# Design review: a minibinder against a Bacteroidota DUF3800 protein

The target is a DUF3800 domain-containing protein from Bacteroidota.

Target sequence: MQPYKYILLKPDYYTFTTIGGTEYHCYFYTSEEIFSDYPSLSKKVFGFNIGLKDNVSLQKGLDKRIAATVVTILKNFIDEKKNAVIYICDNSDGREKARYHKFSHWFRQYNDGSIIQLKGVVRAGGTNILNALLIHKENKYLNDFIEAYEILTGAYTKPDDDELQNILNDPEW

Starting binder sequence: MRRRRARRRFRLNIRRVLSSGRRVDIDIEYDGDELRVIVSSRDSLLERSIHKEVSFLAAALIARGYDPDEIERIVERFLRR

The predicted pose of the binder on its target:
């Protein structure tokens, strides 16, 4: 699937516009606090956001070019081999499981094998915050990141194939 | 371990003007089981970004046994970005 043309508006801040005219914003920001107990790693991990410029409605139907574009942006950011990215699923609207599975599936499908995805959950009582660490397989801190991430998070259970297909057909990102 | 966490309750309110000049109001409530985070801002993209980051950070700090004063200080440091 060919990604949309995207542009860099400012450092670590990307935009692209779909065929339907919807403008997406993708950006990275420093995210030191979760790894603060690991000072050799904390300055090398970045958060990631994707969203619409305004409160416009999402396009109806499936647009696989959006996923291809987002994964291409992520891959370009991570290719420095020293950065890691943490993807956090927003849970404000109850859609976090769907977003998490969709992102994980699209990322795996468009990833060329150079980026490792570690899936995790941060638990506070009965509240679960779904997240994933994305890291280049040749990152010199790879083993350090894996150890730290496994201490900071718990394992996550993969959905079955029927559930995954329903999630992938949902137009909400 | 879960009994201790179920009895730990707190509520924090954090109001800040970010370096961008935008105002944000964050309410963090933990009742020993449910963590609720409410973010109020004029910018809906900013709200979602802050909500997920603060929820993630607060949940991780609660899981590691930080007290509410420590959680507040760390969240405020994050907001200085």
């Amino acid at each position: 699937m060919q990604p949309y043309k995207y542009i860099l508006l400012k450092p670590d801040y990307y935009t692209f516009t779909t065929i339907g005219g919807t403008e997406y914003h993708c950006y990275f920001y420093t995210s030191e606090e979760i790894f603060s107990d690991y000072p050799s790693l904390s300055k090398k991990v970045f958060g990631f956001n994707i969203g619409l410029k305004d409160n416009v409605s999402l396009q109806k139907g499936l647009d696989k070019r959006i996923a291809a574009t987002v994964v291409t942006i992520l891959k370009n950011f991570i290719d420095e081999k020293k950065n890691a990215v943490i993807y956090i699923c927003d849970n404000s609207d109850g859609r976090e499981k769907a977003r998490y599975h969709k992102f994980s599936h699209w990322f795996r499908q468009y990833n060329d094998g150079s980026i490792i995805q570690l899936k995790g959950v941060v638990r506070a009582g009965g509240t679960n915050i779904l997240n994933a660490l994305l890291i280049h397989k040749e990152n010199k801190y790879l083993n350090d990141f894996i150890e730290a991430y496994e201490i900071l998070t718990g394992a996550y259970t993969k959905p079955d194939d029927d559930e995954l297909q329903n999630i992938l057909n949902d137009p909400e990102w | 371990m879960r009994r201790r966490r179920a009895r730990r309750r707190f509520r924090l309110n954090i109001r800040r003007v970010l370096s961008s000049g935008r105002r944000v109001d964050i309410d963090i409530e933990y009742d020993g089981d449910e963590l609720r985070v409410i973010v109020s801002s004029r910018d809906s993209l900013l709200e979602r970004s802050i909500h997920k980051e603060v929820s993630f950070l607060a949940a991780a700090l609660i899981a590691r046994g930080y007290d509410p004063d420590e959680i507040e200080r760390i969240v405020e440091r994050f907001l200085r970005r």

All structures and effects on binding described here come from computational prediction, and none has been measured.

## Trial 1: D33N/D67T

D33N/D67T is predicted to be harmful, so the starting design remains the running best. In a binder loop, D33 makes backbone hydrogen bonds with target G126 and T127, whereas N33 keeps only those to G126. Binder position 67 has no steady contact in either form. Looser pairing with the target backbone may be the cost, although neither substitution is tested alone.

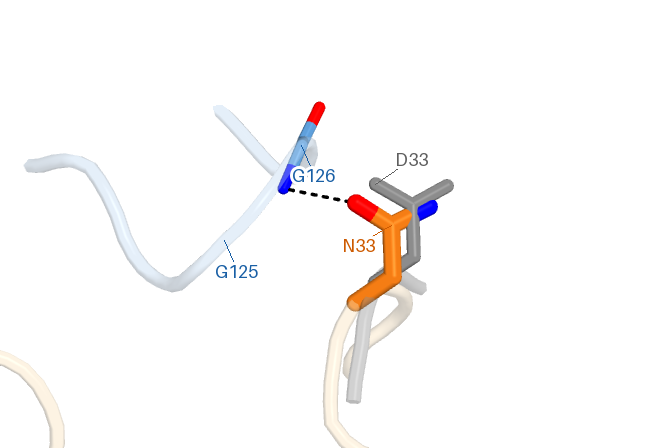
D33N beside target G125 and G126, with the old side chain gray, the new one orange and target residues blue. Each close-up shows one of several predicted models, with close polar atoms joined by dashes; the text follows the consensus of the predictions, so the two can differ.

## Trial 2: F56I/A60E

With F56I/A60E, predicted affinity falls sharply, and the pair is discarded. F56, in the binder's first helix, sits in a mostly hydrophobic patch of target I34, I86, I88, V122, I129 and N131, while binder A60 rests on target I34. The variant cannot be placed reliably. The smaller isoleucine may underfill the patch, and glutamate may be repelled by nearby target D37.

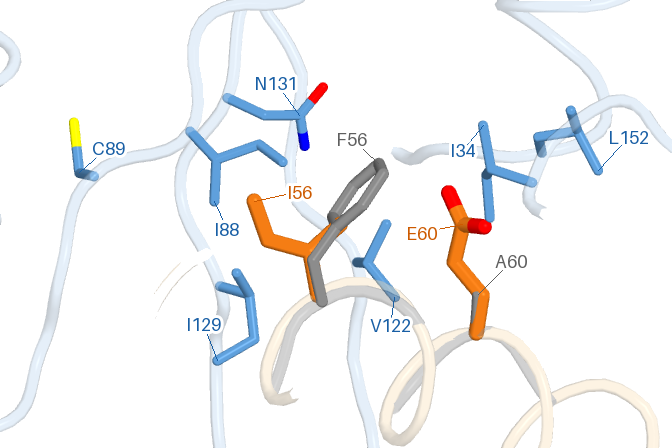
F56I/A60E laid onto the earlier pose, near target I34, I88, V122 and I129.

## Trial 3: E53D/L61Y

E53D/L61Y is expected to help and becomes the running best. In the first helix, the shorter D53 preserves the hydrogen bond and packing with target Y29. Binder L61 has no steady partner, but Y61 hydrogen-bonds to target S36 and the backbone of target E33. Binder S49 and K52 meanwhile lose their hydrogen bonds to target N49, and K52 gains one to target Y29. The tyrosine's added reach is a plausible benefit, but the aspartate may contribute too.

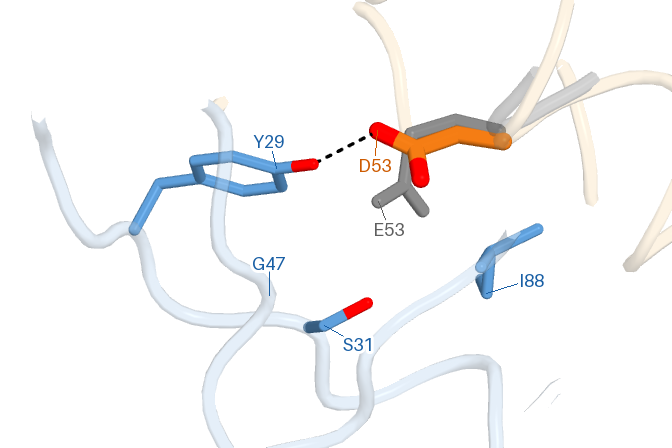
E53D with target Y29, S31, G47 and I88.

## Trial 4: K52G/F78R

K52G/F78R is computed to be strongly unfavorable and is dropped. In the running best, K52 hydrogen-bonds to target Y29 and the F48 backbone, and lies against target N49, I88 and D90. Binder F78, in the second helix, touches target Y29 and E33. No reliable complex emerges for the variant. Glycine removes the side chain and could also loosen the first helix, though this trial cannot separate its effect from the arginine's.

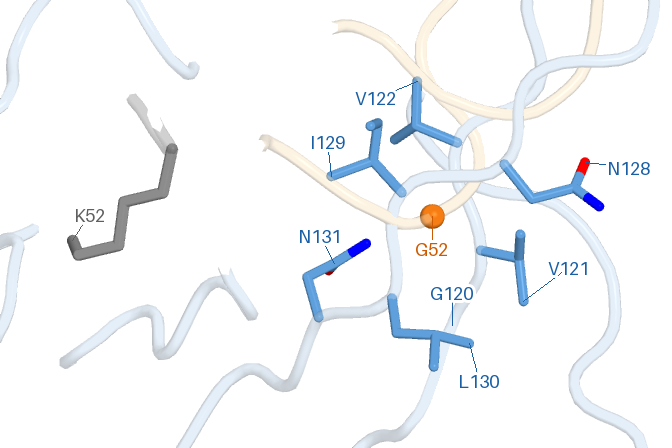
K52G laid onto the earlier pose, with target V122, I129 and N131.

## Trial 5: S41T/A60R/A63S

Predicted binding is much weaker with S41T/A60R/A63S, and none is kept. Binder S41 lies in a loop without steady contact. In the first helix, A60 only grazes target V122 and L152, and A63 grazes target R123. The variant has no dependable pose, and such light contacts do not explain so large a loss.

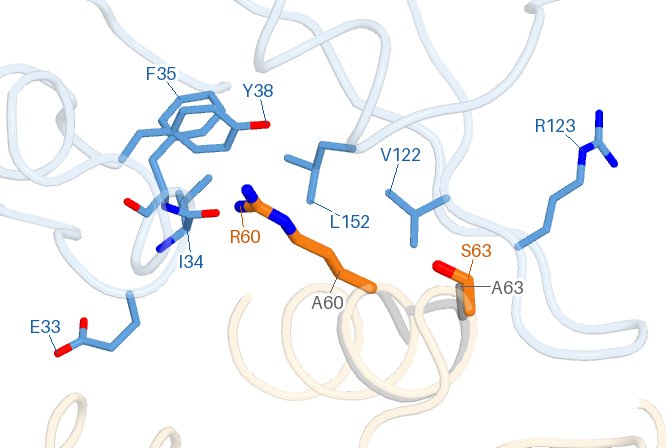
A60R/A63S laid onto the earlier pose, near target I34, V122, R123 and L152.

## Trial 6: I26V/A60K

I26V/A60K is predicted to be harmless but no improvement, so the running best stands. Binder position 26, on the second strand, has no steady target partner. K60 reaches beyond the alanine to form a salt bridge with target D37 and lie against target L152. Losses elsewhere, including the hydrogen bond from binder H51 to target D90, may offset that gain.

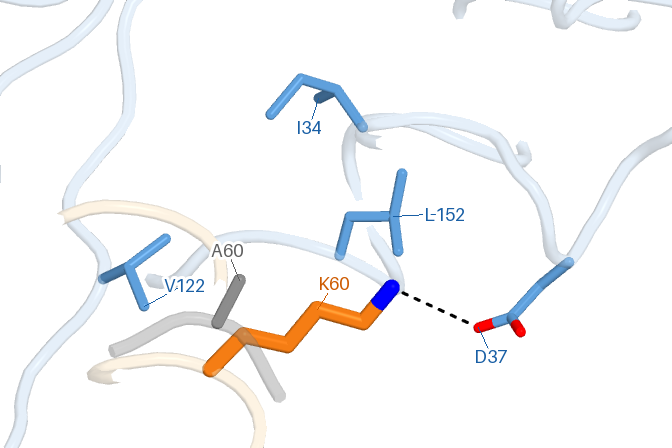
A60K with target I34, D37, V122 and L152.

## Trial 7: S49N/F78H

S49N/F78H leaves predicted affinity about level and is not adopted. The binder's new asparagine keeps the serine's contact with target N49 and adds a hydrogen bond to target Y29. Binder H78 only brushes target Y29 and E33, where phenylalanine packs more fully. A gain on one helix may cancel a loss on the other.

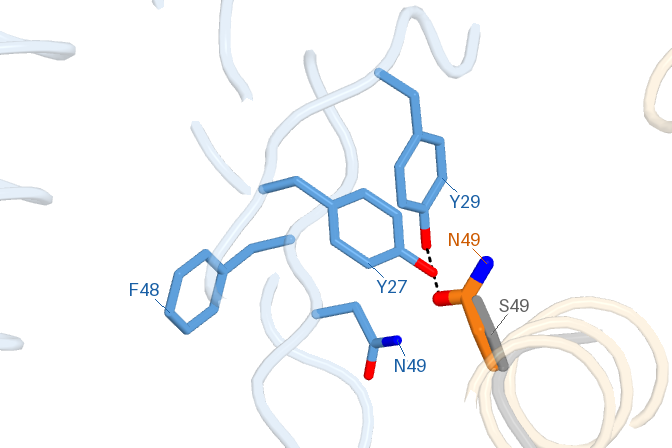
Binder S49N with target Y27, Y29, F48 and N49.

## Trial 8: H51L/R73E

H51L/R73E is expected to hurt and is set aside. H51, in the first helix, hydrogen-bonds to target D90 and touches target S92. Leucine keeps the S92 contact but has no polar group for the bond, which may explain the decline. Binder position 73 makes no steady contact, although a longer-range effect of its charge reversal remains possible.

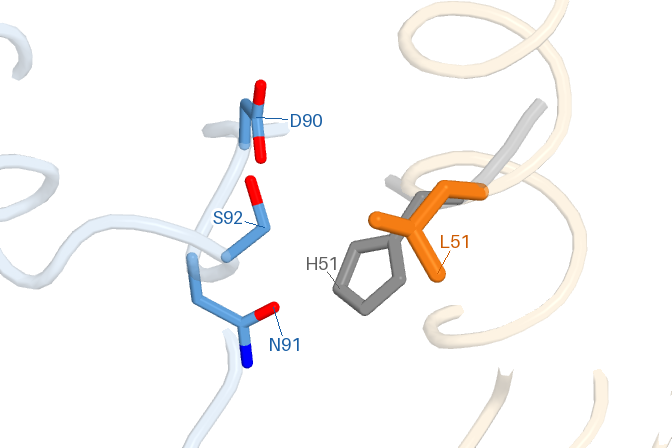
H51L beside target D90, N91 and S92.

## Trial 9: S49H/H51Y/R77E

Predicted affinity falls steeply with S49H/H51Y/R77E, leaving the running best unchanged. Beforehand, binder S49 touches target N49, binder H51 bonds to target D90, and binder R77 lies against target E33. The variant's placement is too uncertain to give contacts. Larger rings may crowd the first helix's binding face, and E77 may repel target E33.

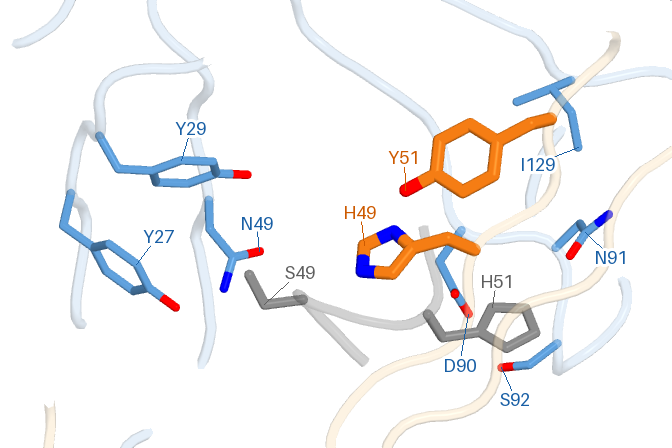
S49H/H51Y laid onto the earlier pose, near target Y29, N49, D90 and S92.

## Trial 10: S44P/F78R/R81Q

S44P/F78R/R81Q is computed to be favorable, and all three substitutions carry forward. At the binder's C-terminus, R81 hardly reaches target T30, whereas Q81 hydrogen-bonds to its side chain and to the backbone of target T30 and E32. Binder R78 gives up target Y29 but puts a positive charge against target E33.

P44 loses the serine's bond to target N55, while neighboring binder L45 gains packing with target Y13 and a backbone hydrogen bond to target Y27. Proline often suits the start of a helix, as here, so any of the three could contribute.

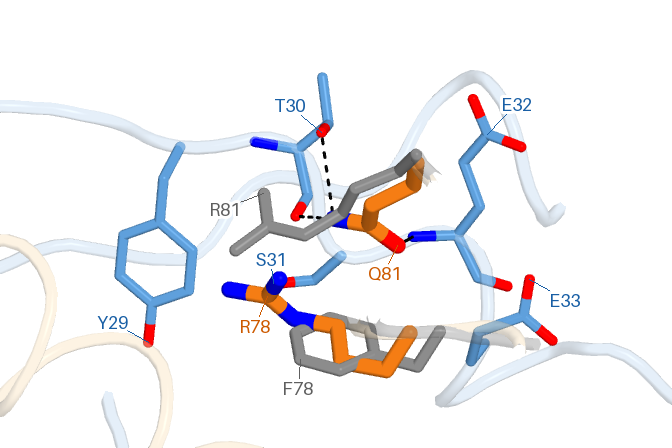
F78R/R81Q with target Y29 through E33, the old binder laid onto the new pose.

## Trial 11: R64K/R78N

Predicted binding is weaker with R64K/R78N, so both arginines stay. Binder K64 retains the salt bridge to target D37, and binder N78 still touches target E33 while adding a hydrogen bond to target S31. These local contacts do not explain the decline. It may reflect the lost charge beside target E33, or shifts elsewhere, such as binder L45 leaving target Y13.

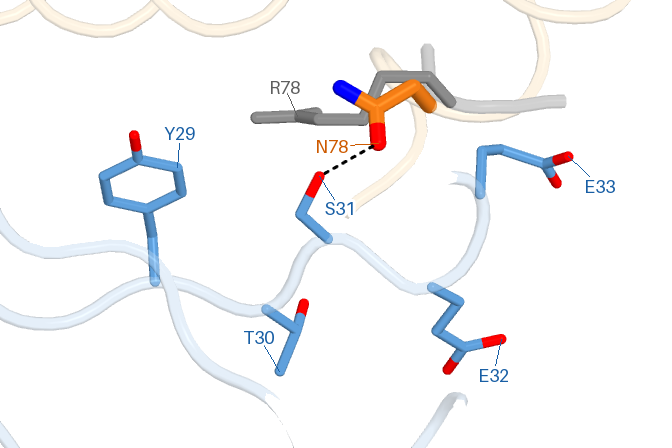
R78N with target Y29, S31 and E33.

## Trial 12: L45R/R48I/G65L

L45R/R48I/G65L is predicted to be very harmful and is rejected. Early in the first helix, L45 nestles against target Y13 and Y27, while R48 touches target N49 and bonds to the target I50 backbone. Binder G65 is a loop residue without steady contact. The variant yields no trustworthy pose. Possible causes include replacing a compact hydrophobic group beside the tyrosines and losing a turn that depends on glycine.

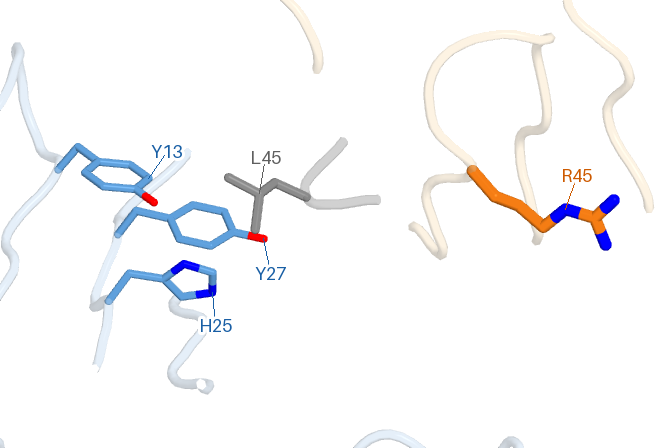
L45R laid onto the earlier pose, beside target Y13, H25 and Y27.

## Trial 13: R48P/A63S

R48P/A63S is computed to be roughly neutral and is not retained. Binder P48 loses the bond to the target I50 backbone and only skims target Y27 and N49. Binder S63, like alanine, scarcely meets target R123. The arginine's hydrogen bond therefore seems dispensable in this background.

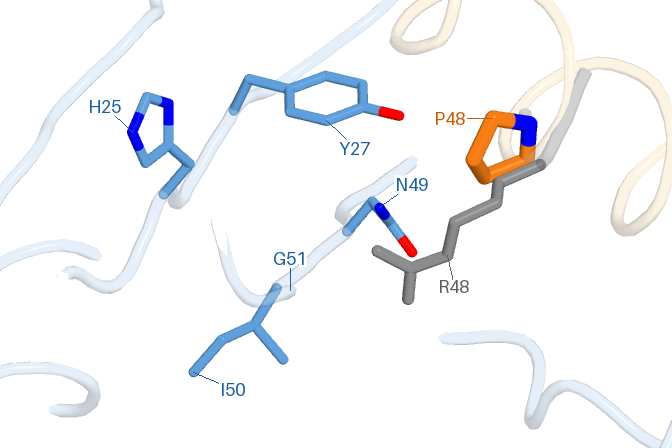
R48P with target Y27, N49 and I50.

## Trial 14: E34R/A60K

With E34R/A60K, predicted affinity rises, giving a new running best. Binder K60 again replaces a marginal alanine contact with a salt bridge to target D37 and packing against target L152. Binder loop position 34 only grazes target T127, before and after. The salt bridge is the clearest gain, but it also forms in trial 6 without net benefit, so E34R or the changed background may matter.

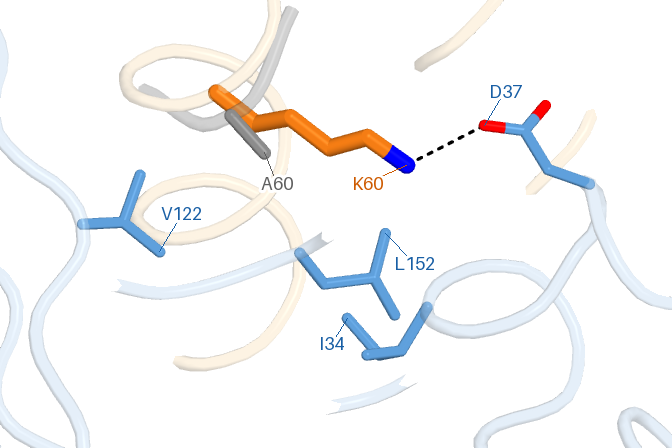
A60K among target I34, D37, V122 and L152.

## Trial 15: L57V/K60E

L57V/K60E is computed to be unfavorable and is dropped. Binder V57 keeps the leucine's contacts with target E33 and I34. Binder E60 still touches target L152, but now presents a like charge to target D37. Repulsion in place of a salt bridge is the likeliest explanation, although binder D53 also loses its hydrogen bond to target Y29.

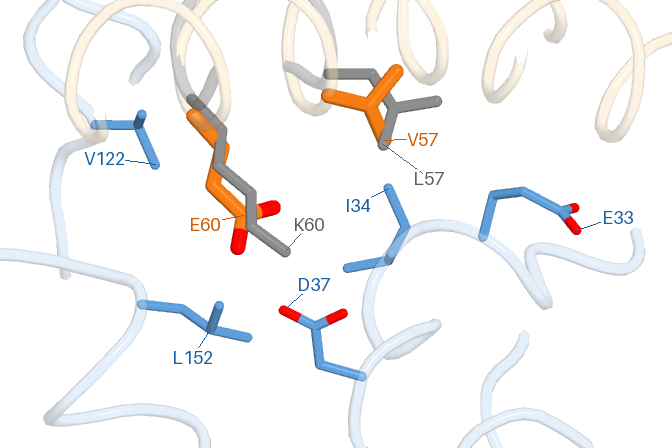
L57V/K60E with target E33, I34, D37 and L152.

## Trial 16: D33E/K52A/Y61W

Predicted binding is about the same with D33E/K52A/Y61W, and the running best holds. Binder E33 preserves the backbone pairing with target G126 and T127, and binder position 61 is by now peripheral with either ring. Binder A52 loses all the lysine's hydrogen bonds, keeping only contact with target I88. Binder R48 may compensate, since it picks up the target I88 backbone and D90.

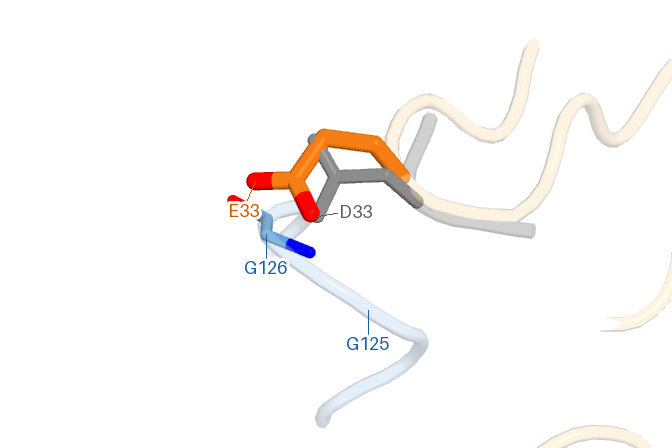
Binder D33E beside target G125 and G126.

## Trial 17: L35R/Y61F

L35R/Y61F is expected to hurt badly and is discarded. L35, on the binder's third strand, lies against target T127 and makes a backbone hydrogen bond to it. R35 meets target G125 instead, and binder F61 has no steady contact. The whole binder shifts: its Y30 leaves target A124 and G125, and its D33 loses backbone pairing with target G126. Because binder Y61 makes only light contact beforehand, the arginine is the more likely cause.

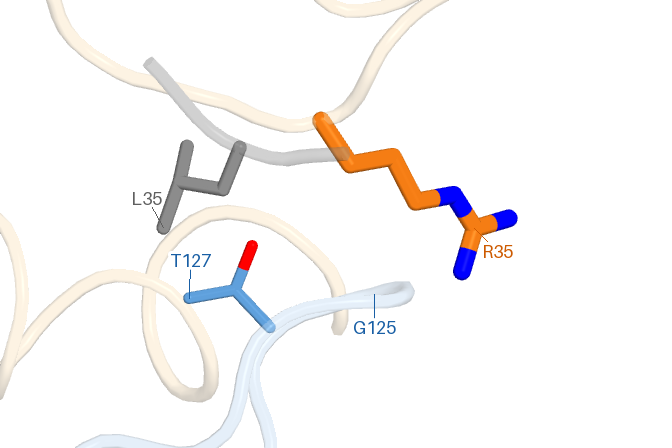
L35R with target G125 and T127.

## Trial 18: R77L/R78E

R77L/R78E makes predicted binding far weaker, and neither is kept. Both binder arginines lie against target E33, with R77 forming a salt bridge. The variant cannot be positioned with confidence. Removing two positive charges and adding a negative one probably sets the second helix against this acidic stretch of the target.

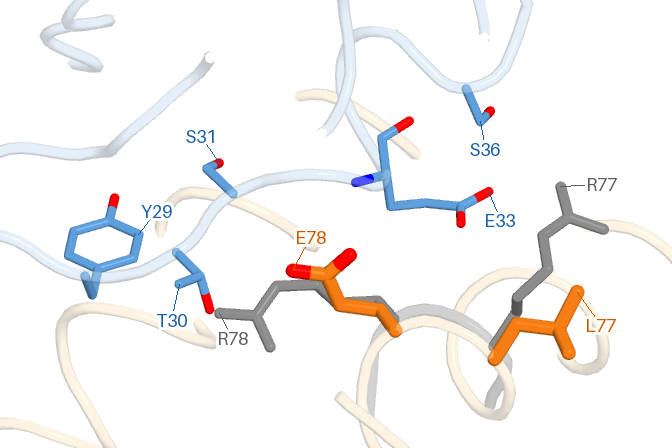
R77L/R78E laid onto the earlier pose, near target Y29, S31, E33 and S36.

## The final design and what the target favors

The best design overall comes from trial 14 and carries E34R/S44P/E53D/A60K/L61Y/F78R/R81Q. Its interface is modelled with confidence, and its predicted binding is much stronger than that of the starting design.

Final binder sequence: MRRRRARRRFRLNIRRVLSSGRRVDIDIEYDGDRLRVIVSSRDPLLERSIHKDVSFLAAKYIARGYDPDEIERIVERRLRQ

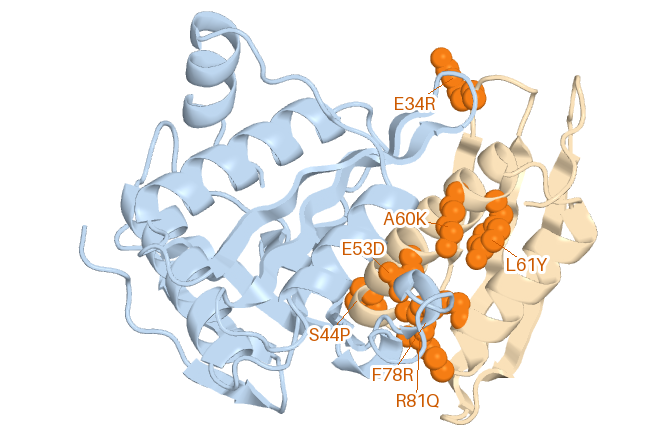
The final complex, with the target pale blue, the binder pale orange and side chains that differ from the start as orange spheres.

The predictions favor a hydrophobic center on the first helix, though each preference is inferred from grouped substitutions. Binder position 56 appears to need a large nonpolar side chain against target I34, I88, V122 and I129, supported by binder L57 and by binder L45 on target Y13 and Y27. Binder D53 supplies hydrogen bonds to target Y29 and S31. The binder's Y30, D33 and L35 hold target A124 through T127 by packing and backbone bonds, with either acidic residue tolerated at binder position 33.

Around this center, the predictions favor positive side chains at binder positions 60 and 64 for target D37, and at 77 and 78 for target E33, plus a hydrogen-bonding glutamine at 81 for target T30. Binder R48 and K52 each appear replaceable while the other remains. The predictions disfavor designs with acidic residues at binder positions 60, 77 or 78, arginine in place of L35 or L45, isoleucine in place of F56, or glycine within the helix at position 52.